# Mutating a nanobody against holo-[acyl-carrier-protein] synthase

The starting design is a 119-residue nanobody (VHH) with no reliably predicted position on its target, holo-[acyl-carrier-protein] synthase from Sutterellaceae. All structures and binding effects described here are computed, not measured.

Target: MIRGIGCDVVEVSRVADVLGKHGERFVERLLTENERPLYRKRKALGDSHALAFVASRWAVKEAVSKALGTGIAEDVTFQSMEVMHNAKGAPLMLFKDPLKERLMQEGLFVHVSITDEKSVVAAFAVAEQRS

Starting nanobody: QVQLVESGGGLVQAGGTLKLSCAASGSSISSLNMAWYRQAPGKQRELVASISSYGTTKYADSVKGRFTISKDNAENTLYLRMNSLKPEDTAVYYCKAKDPRSPVSEPYWGQGTQVTVSS

A model of the two together, with the target as the first chain:
Amino acid sequence: MIRGIGCDVVEVSRVADVLGKHGERFVERLLTENERPLYRKRKALGDSHALAFVASRWAVKEAVSKALGTGIAEDVTFQSMEVMHNAKGAPLMLFKDPLKERLMQEGLFVHVSITDEKSVVAAFAVAEQRS
Amino acid sequence: QVQLVESGGGLVQAGGTLKLSCAASGSSISSLNMAWYRQAPGKQRELVASISSYGTTKYADSVKGRFTISKDNAENTLYLRMNSLKPEDTAVYYCKAKDPRSPVSEPYWGQGTQVTVSS
């Protein structure tokens, strides 16, 4: 049963502006410790890769927060959500406690899709209740 | 910059009703997460009620069923309707706002309004 859906769009230029004003503080607050090495790899490829990576994580975390029904609030924070990849390279949403435990107890699973164009990133999320 | 001004506090008998207001300026509250906190003398500030930018509400156990949080986007004002007031509800009540869309946003706080419930 679908419990909620969310989407979000982030312009790459908006990311550039925020990084210009806040620098590393923005990245530290947006990304988990496990996501930061992935960001550093993209930054090593060039600024455009770094901006796209940040935009994608910002967009997907916003979309997931909407699908969960609260936005970024309570136990749904930028640090309680983590985007990694499964063995096949597809995006995998991971959650940290206490959010992780709550979603498990509610039987909620979150599916995401991320797409990008030169200047924007769009993310979609579906919160599915199983059982 | 968001500025928050609370009003509507005062002295009320136990069992009475008050409606607190928090007028916001500098930004629309429709996109903000907002909350009421309270602090009694000698105690830590505690959450009373919250309302997300998506309209999701949460209440402290001690006020459930008695207090109602709401937003009026047209008046750019947050409300707390407090029914069945008890002496233990006596505190300074603070309005809080935060932009949830930016990981670098800092919360905004009002100056507080005193609520005193006599027995």
């Amino acid at each position: 049963m679908i419990r909620g859906i969310g989407c979000d769009v982030v312009e790459v230029s908006r990311v550039a502006d925020v990084l210009g004003k806040h620098g590393e503080r923005f990245v530290e607050r947006l990304l988990t410790e496990n996501e930061r090495p992935l960001y550093r790899k993209r930054k090593a490829l060039g600024d455009s890769h770094a901006l796209a990576f940040v935009a994608s994580r910002w967009a997907v975390k916003e979309a997931v927060s909407k699908a969960l029904g609260t936005g970024i609030a309570e136990d749904v924070t930028f640090q309680s959500m983590e985007v990694m990849h499964n063995a096949k390279g597809a995006p995998l949403m991971l959650f940290k406690d206490p959010l992780k435990e709550r979603l498990m107890q509610e039987g909620l699973f979150v599916h995401v899709s991320i797409t990008d164009e030169k200047s924007v990133v769009a993310a979609f999320a579906v919160a599915e209740q199983r059982s | 910059q968001v500025q928050l001004v609370e009003s509507g506090g005062g002295l009320v008998q136990a069992g009475g009703t008050l409606k607190l207001s928090c007028a916001a300026s500098g930004s629309s509250i429709s996109s903000l997460n907002m909350a009421w906190y309270r602090q009694a003398p000698g105690k830590q500030r505690e959450l009373v009620a919250s309302i997300s930018s998506y309209g999701t509400t949460k209440y402290a156990d001690s006020v459930k069923g008695r207090f109602t949080i709401s937003k009026d986007n047209a008046e750019n004002t947050l409300y707390l309707r407090m029914n069945s007031l008890k002496p233990e509800d006596t505190a300074v009540y603070y309005c809080k706002a935060k932009d949830p869309r930016s990981p670098v946003s800092e919360p905004y706080w009002g100056q507080g309004t005193q609520v005193t419930v006599s027995s």

Numbering runs sequentially along each chain, without an antibody scheme. Every mutation is in the binder, and each variant is built from and compared with the best design so far.

## 1. V104→H

True or false: V104→H in CDR3 is predicted to outperform the starting design.

Result: False, it is predicted to underperform. Neither design has a dependable pose, so contacts cannot explain the setback. V104 stays.

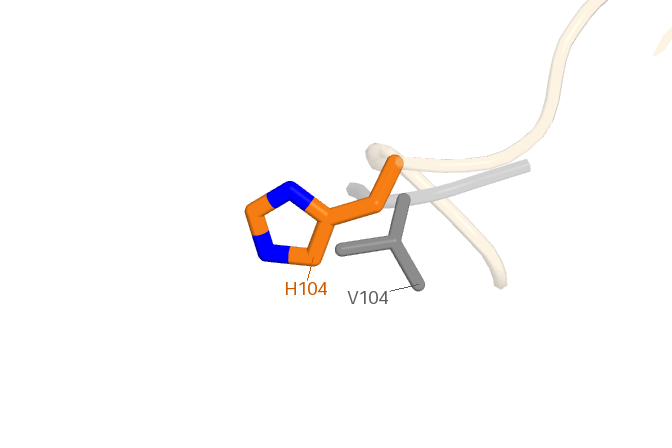
V104→H with the old binder laid onto the new pose, old side chain gray and new orange; target residues, blue in the close-ups, are too distant to appear here. Here and below, any dashes link polar atoms that lie close in one sampled model; the description keeps to bonds found in a majority of the models.

## 2. N33→T, S50→R and R101→L

Could N33→T, S50→R and R101→L, one in each CDR, cost the binder some grip?

Result: Yes, the predicted grip loosens. The pose remains uncertain and no single mutation can be blamed. All are dropped.

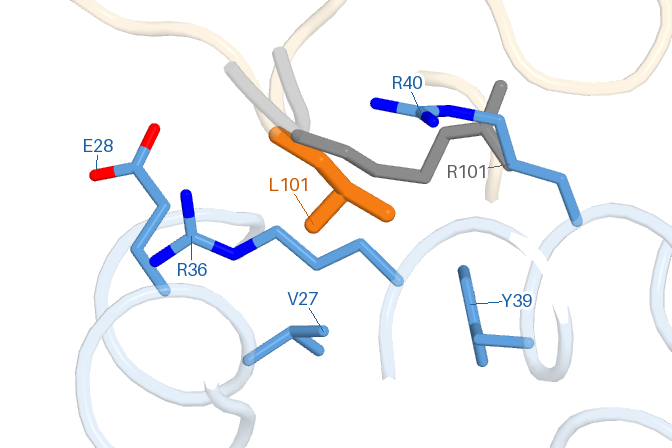
R101→L near target V27, E28, R36, Y39 and R40, with the old binder laid onto the new pose.

## 3. Y54→L

Would switching to Y54→L in CDR2 improve the design?

Result: Yes, a predicted improvement. A credible pose emerges, with L54 packing against target loop residues G69 and T70. The smaller, nonpolar leucine may fit this loop more easily than tyrosine. L54 is kept.

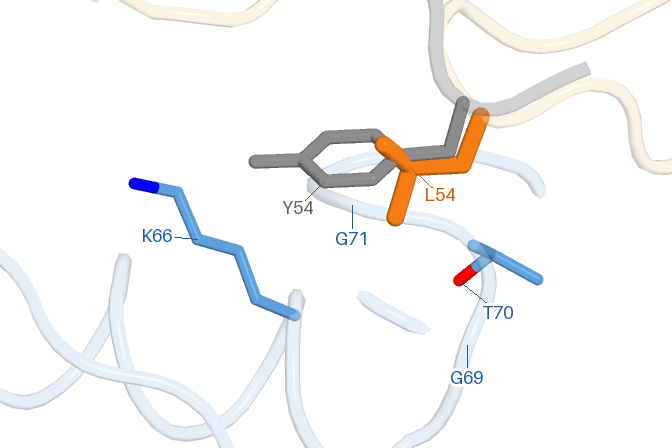
Y54→L beside target K66, G69, T70 and G71.

## 4. S102→L

Which way does S102→L in CDR3 shift affinity?

Result: Downward, the prediction says. Serine grazes target F26, W58 and F78, whereas leucine packs against W58. That looks like a sensible hydrophobic match, so the contacts leave the decline unexplained. S102 remains for now.

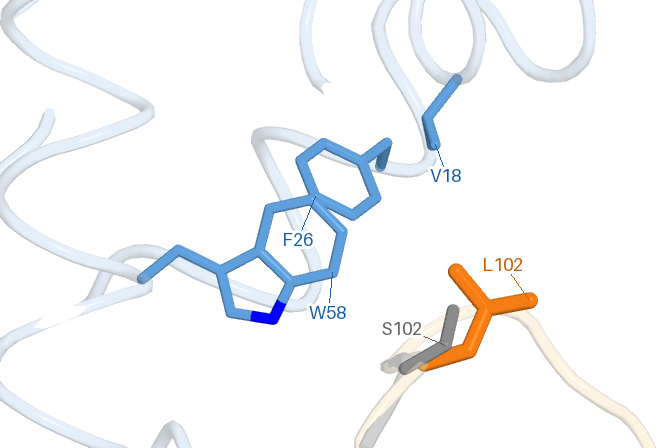
S102→L with target V18, F26 and W58.

## 5. G55→D

Does G55→D in CDR2 tend to improve or spoil binding?

Result: It tends to improve predicted binding. Neither residue touches the target consistently. Aspartate might restrain the loop or help through its charge, but the contacts offer no explanation. D55 is carried forward.

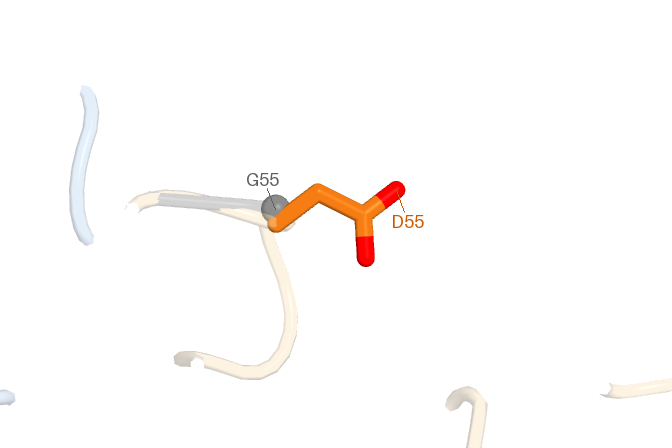
G55→D, with no target residue near enough to draw.

## 6. R101→K, S102→L and S105→A

True or false: combining R101→K, S102→L and S105→A in CDR3 should outperform the best design so far.

Result: True, it is predicted to bind better. Like arginine, K101 packs on target E62 and makes a backbone hydrogen bond to target W58. Position 105 still only brushes target R29. Where S102 grazed target F78, L102 lies against the hydrophobic V18, F26 and W58.

Leucine alone was unfavorable in variant 4, so its value may depend on its neighbors. Credit belongs to the combination, which is kept.

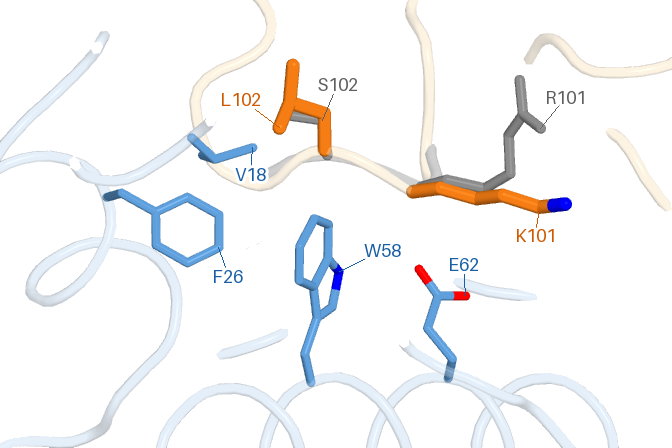
R101→K and S102→L with target V18, F26, W58 and E62.

## 7. T56→N, K58→M and P100→V

Could T56→N and K58→M in CDR2, with P100→V in CDR3, weaken the grip?

Result: Yes, the modelled grip loosens sharply. T56 packs on target T70 and hydrogen-bonds to the G69 backbone; N56 bonds to target E74 instead. M58 packs on E74, which lysine only grazed, but brings no positive charge. V100 retains proline's contact with target I72, while binder L54 loses target G71.

A shifted CDR2 or a more flexible CDR3 could be responsible. The set is discarded.

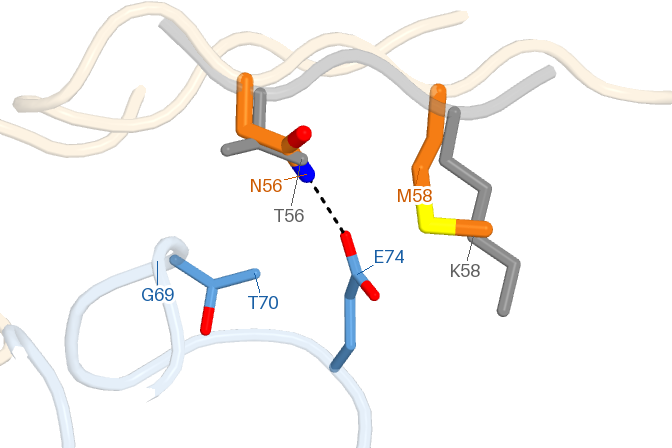
T56→N and K58→M near target G69, T70 and E74.

## 8. L32→Y, N33→L and K101→R

Would adopting L32→Y and N33→L in CDR1, plus K101→R in CDR3, improve the design?

Result: No, a predicted setback. Position 32 makes no lasting contact either way. L33 packs on target A73 but cannot reproduce asparagine's hydrogen bond to the target I72 backbone. R101 adds salt bridges to target D8 and E62, yet approaches the like-charged R14. Binder L54 again loses target G71.

The lost bond and the repulsion may outweigh the new bridges. None of these mutations is kept.

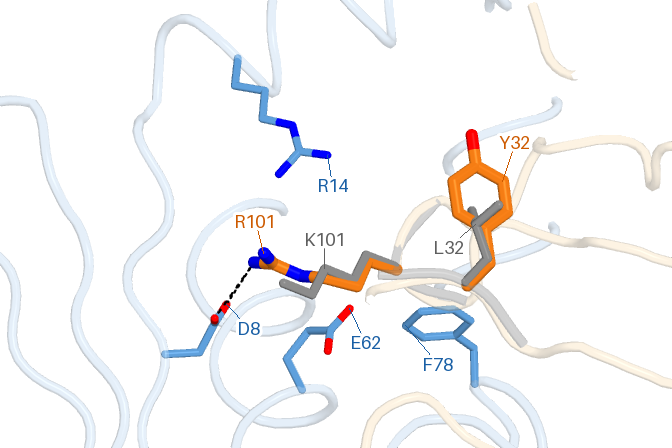
K101→R and L32→Y with target D8, R14, E62 and F78.

## 9. P100→D, V104→S and E106→N

In which direction do P100→D, V104→S and E106→N in CDR3 move affinity?

Result: Steeply downward in the prediction. The pose becomes unreliable. Beforehand, P100 packs on target I72, V104 packs on target H22, R25, F26 and R29, and E106 forms salt bridges with both arginines. Removing nonpolar packing and a complementary charge together plausibly undoes the fit, though their shares are unknown. The original residues stay.

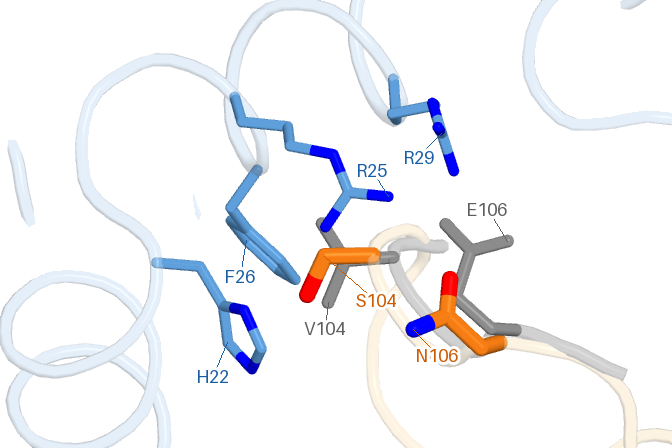
V104→S and E106→N near target H22, R25, F26 and R29, with the variant laid onto the earlier pose.

## 10. S50→R and P100→E

Do S50→R in CDR2 and P100→E in CDR3 help or harm binding?

Result: They tend to harm predicted binding. Serine has no regular target contact, while R50 packs on target E74 and forms a salt bridge with it. E100 still meets target I72, but a charged side chain probably suits that hydrophobic partner less than proline does. The pair is dropped.

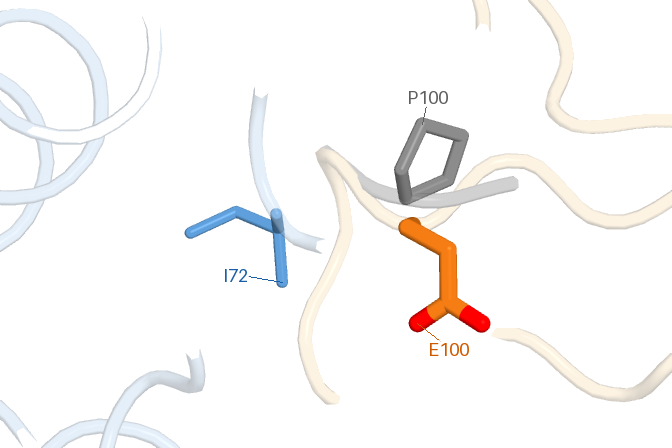
P100→E beside target I72.

## 11. S50→R and S52→T

True or false: pairing S50→R with S52→T in CDR2 should beat the best design so far.

Result: True, it is predicted to outperform it. R50 again bridges to target E74. T52 gives up serine's hydrogen bond to the target T70 backbone and only skims T70 and A73. Binder L54 loses target G71, and binder T56 stops packing on T70.

The salt bridge may outweigh these losses, which would point to E100 as the problem in variant 10, but neither variant isolates R50. Both mutations are kept.

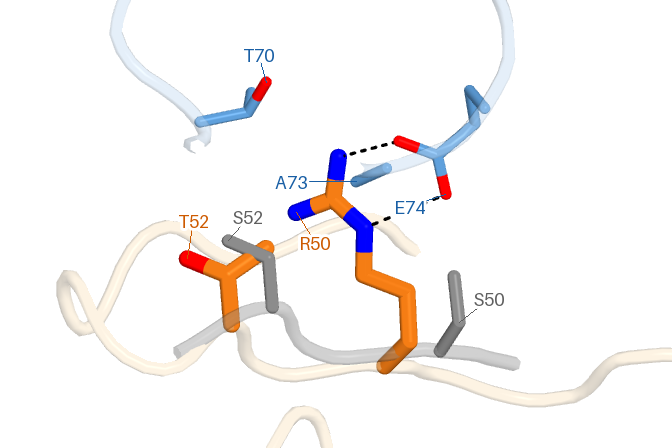
S52→T and S50→R with target T70, A73 and E74.

## 12. L54→P

Could L54→P cost the binder some of its hold?

Result: Yes, the predicted hold weakens greatly. Leucine packs on target K66 and T70; with proline, no trustworthy pose remains. Proline has less reach and constrains the backbone, and either could disrupt the fit. L54 stays.

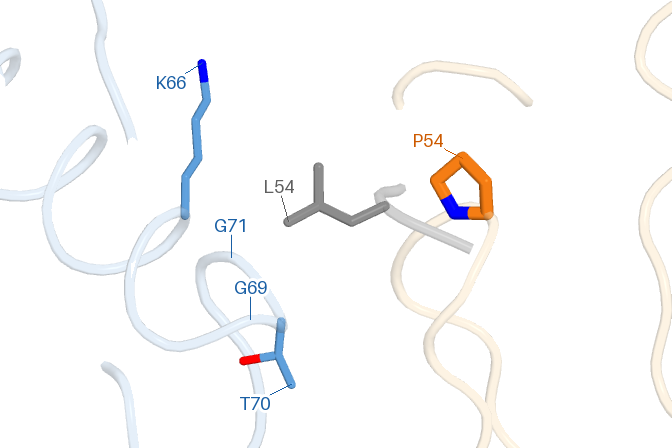
L54→P near target K66, G69, T70 and G71, with the variant laid onto the earlier pose.

## 13. L54→Y

Would restoring the starting residue with L54→Y improve the design?

Result: No, a predicted step back. Tyrosine keeps the packing on target K66 and T70 and adds G71, so lost contacts are not the explanation. As in variant 3, leucine's shape seems preferable to the ring, and it is retained.

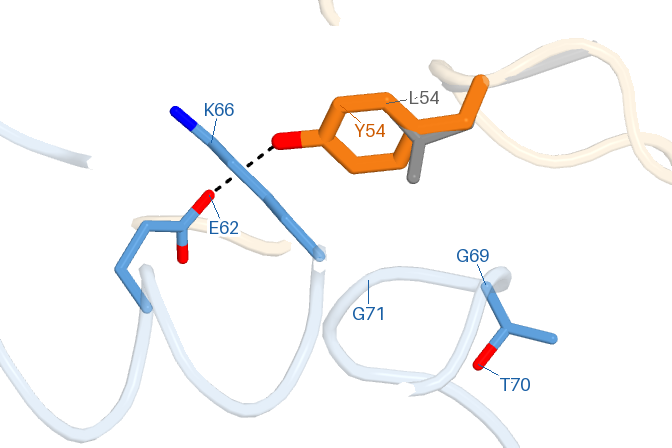
L54→Y with target E62, K66, G69, T70 and G71.

## 14. L54→T

Which way does L54→T push affinity?

Result: Far downward, as modelled. The pose is no longer dependable. Short, polar threonine probably cannot replace leucine's packing on target K66 and T70. Together, the variants here suggest a need for nonpolar reach without aromatic bulk. L54 remains.

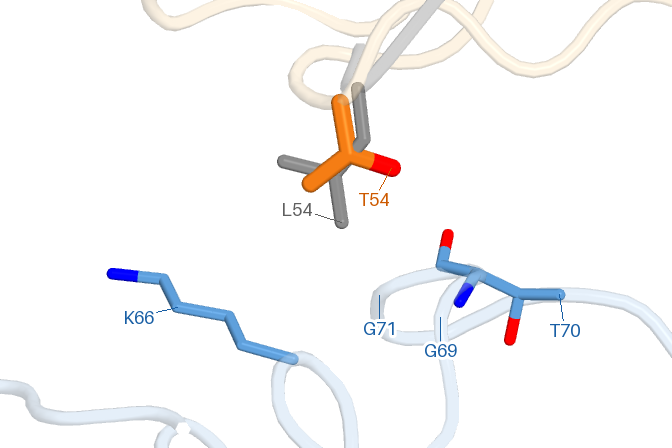
L54→T beside target K66, G69, T70 and G71.

## 15. P103→K

Is P103→K in CDR3 likely to improve or spoil binding?

Result: It is predicted to spoil it badly. No convincing pose survives. P103 nestles against target F26, R29, L30, W58 and F78 and makes a backbone hydrogen bond to R29. Lysine would bring a positive charge into this largely hydrophobic patch, next to an arginine, and may also loosen the loop. P103 stays.

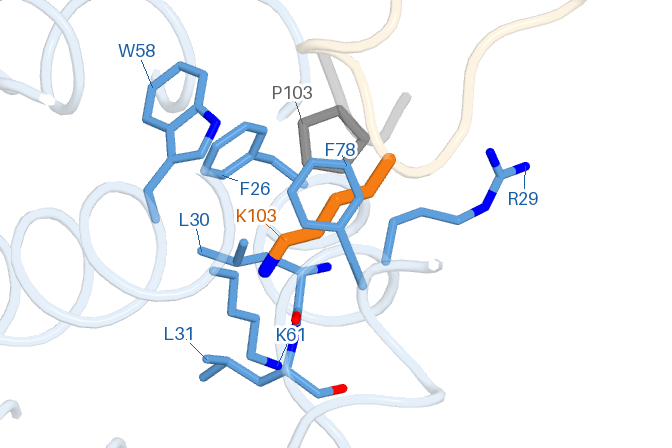
P103→K near target F26, R29, L30, L31, W58, K61 and F78, with the variant laid onto the earlier pose.

## 16. T56→S and K58→R

True or false: T56→S with K58→R in CDR2 should outperform the best design so far.

Result: False, the two are predicted to roughly tie. Light touches become packing, for S56 on target T70 and for R58 on target E74. Binder T52 gains packing and a backbone hydrogen bond with T70, and binder K101 bridges to target D8. However, P103 loses its hydrogen bond to target R29. These changes may offset each other, and the pair is not adopted.

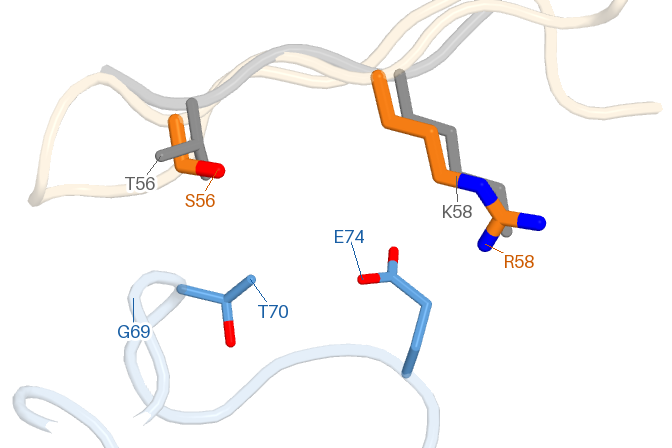
T56→S and K58→R with target G69, T70 and E74.

## The best design and what the target wants

Variant 11 is the best overall, carrying S50→R, S52→T, Y54→L, G55→D, R101→K, S102→L and S105→A. It is predicted to bind far better than the starting design, with moderate confidence in the interface.

Final nanobody: QVQLVESGGGLVQAGGTLKLSCAASGSSISSLNMAWYRQAPGKQRELVARITSLDTTKYADSVKGRFTISKDNAENTLYLRMNSLKPEDTAVYYCKAKDPKLPVAEPYWGQGTQVTVSS

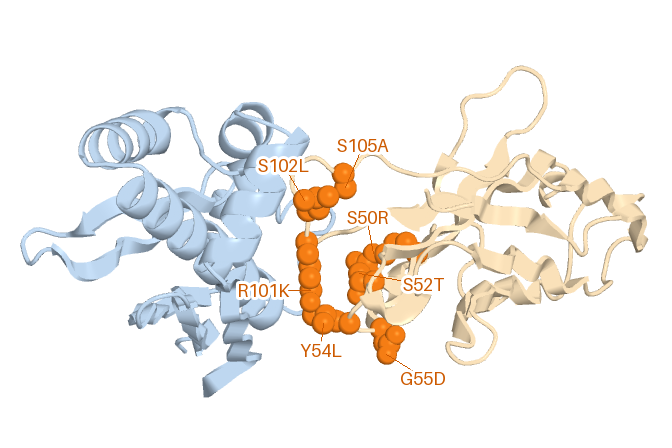
The final complex, with the target pale blue, the binder pale orange and side chains that differ from the start as orange spheres.

On the target's helices, the predictions favor nonpolar CDR3 residues: proline at 103 in the patch around F26, W58 and F78, with L102 and V104 also against F26. Charges complement this core, with binder E106 pairing with target R25 and R29. Binder K101 sits against target W58 and E62, although near the like-charged K66.

Around the target's loop, the predictions favor leucine at binder position 54 against K66 and T70, and designs with R50 reaching E74 and N33 hydrogen-bonding to the I72 backbone. Aspartate at 55 helps without an evident contact.

They disfavor lysine at 103 and proline, threonine or tyrosine at 54. Replacing P100, N33, V104 or E106 also looks risky, though that evidence comes mostly from combined mutations. Extra contacts alone do not ensure better predicted binding.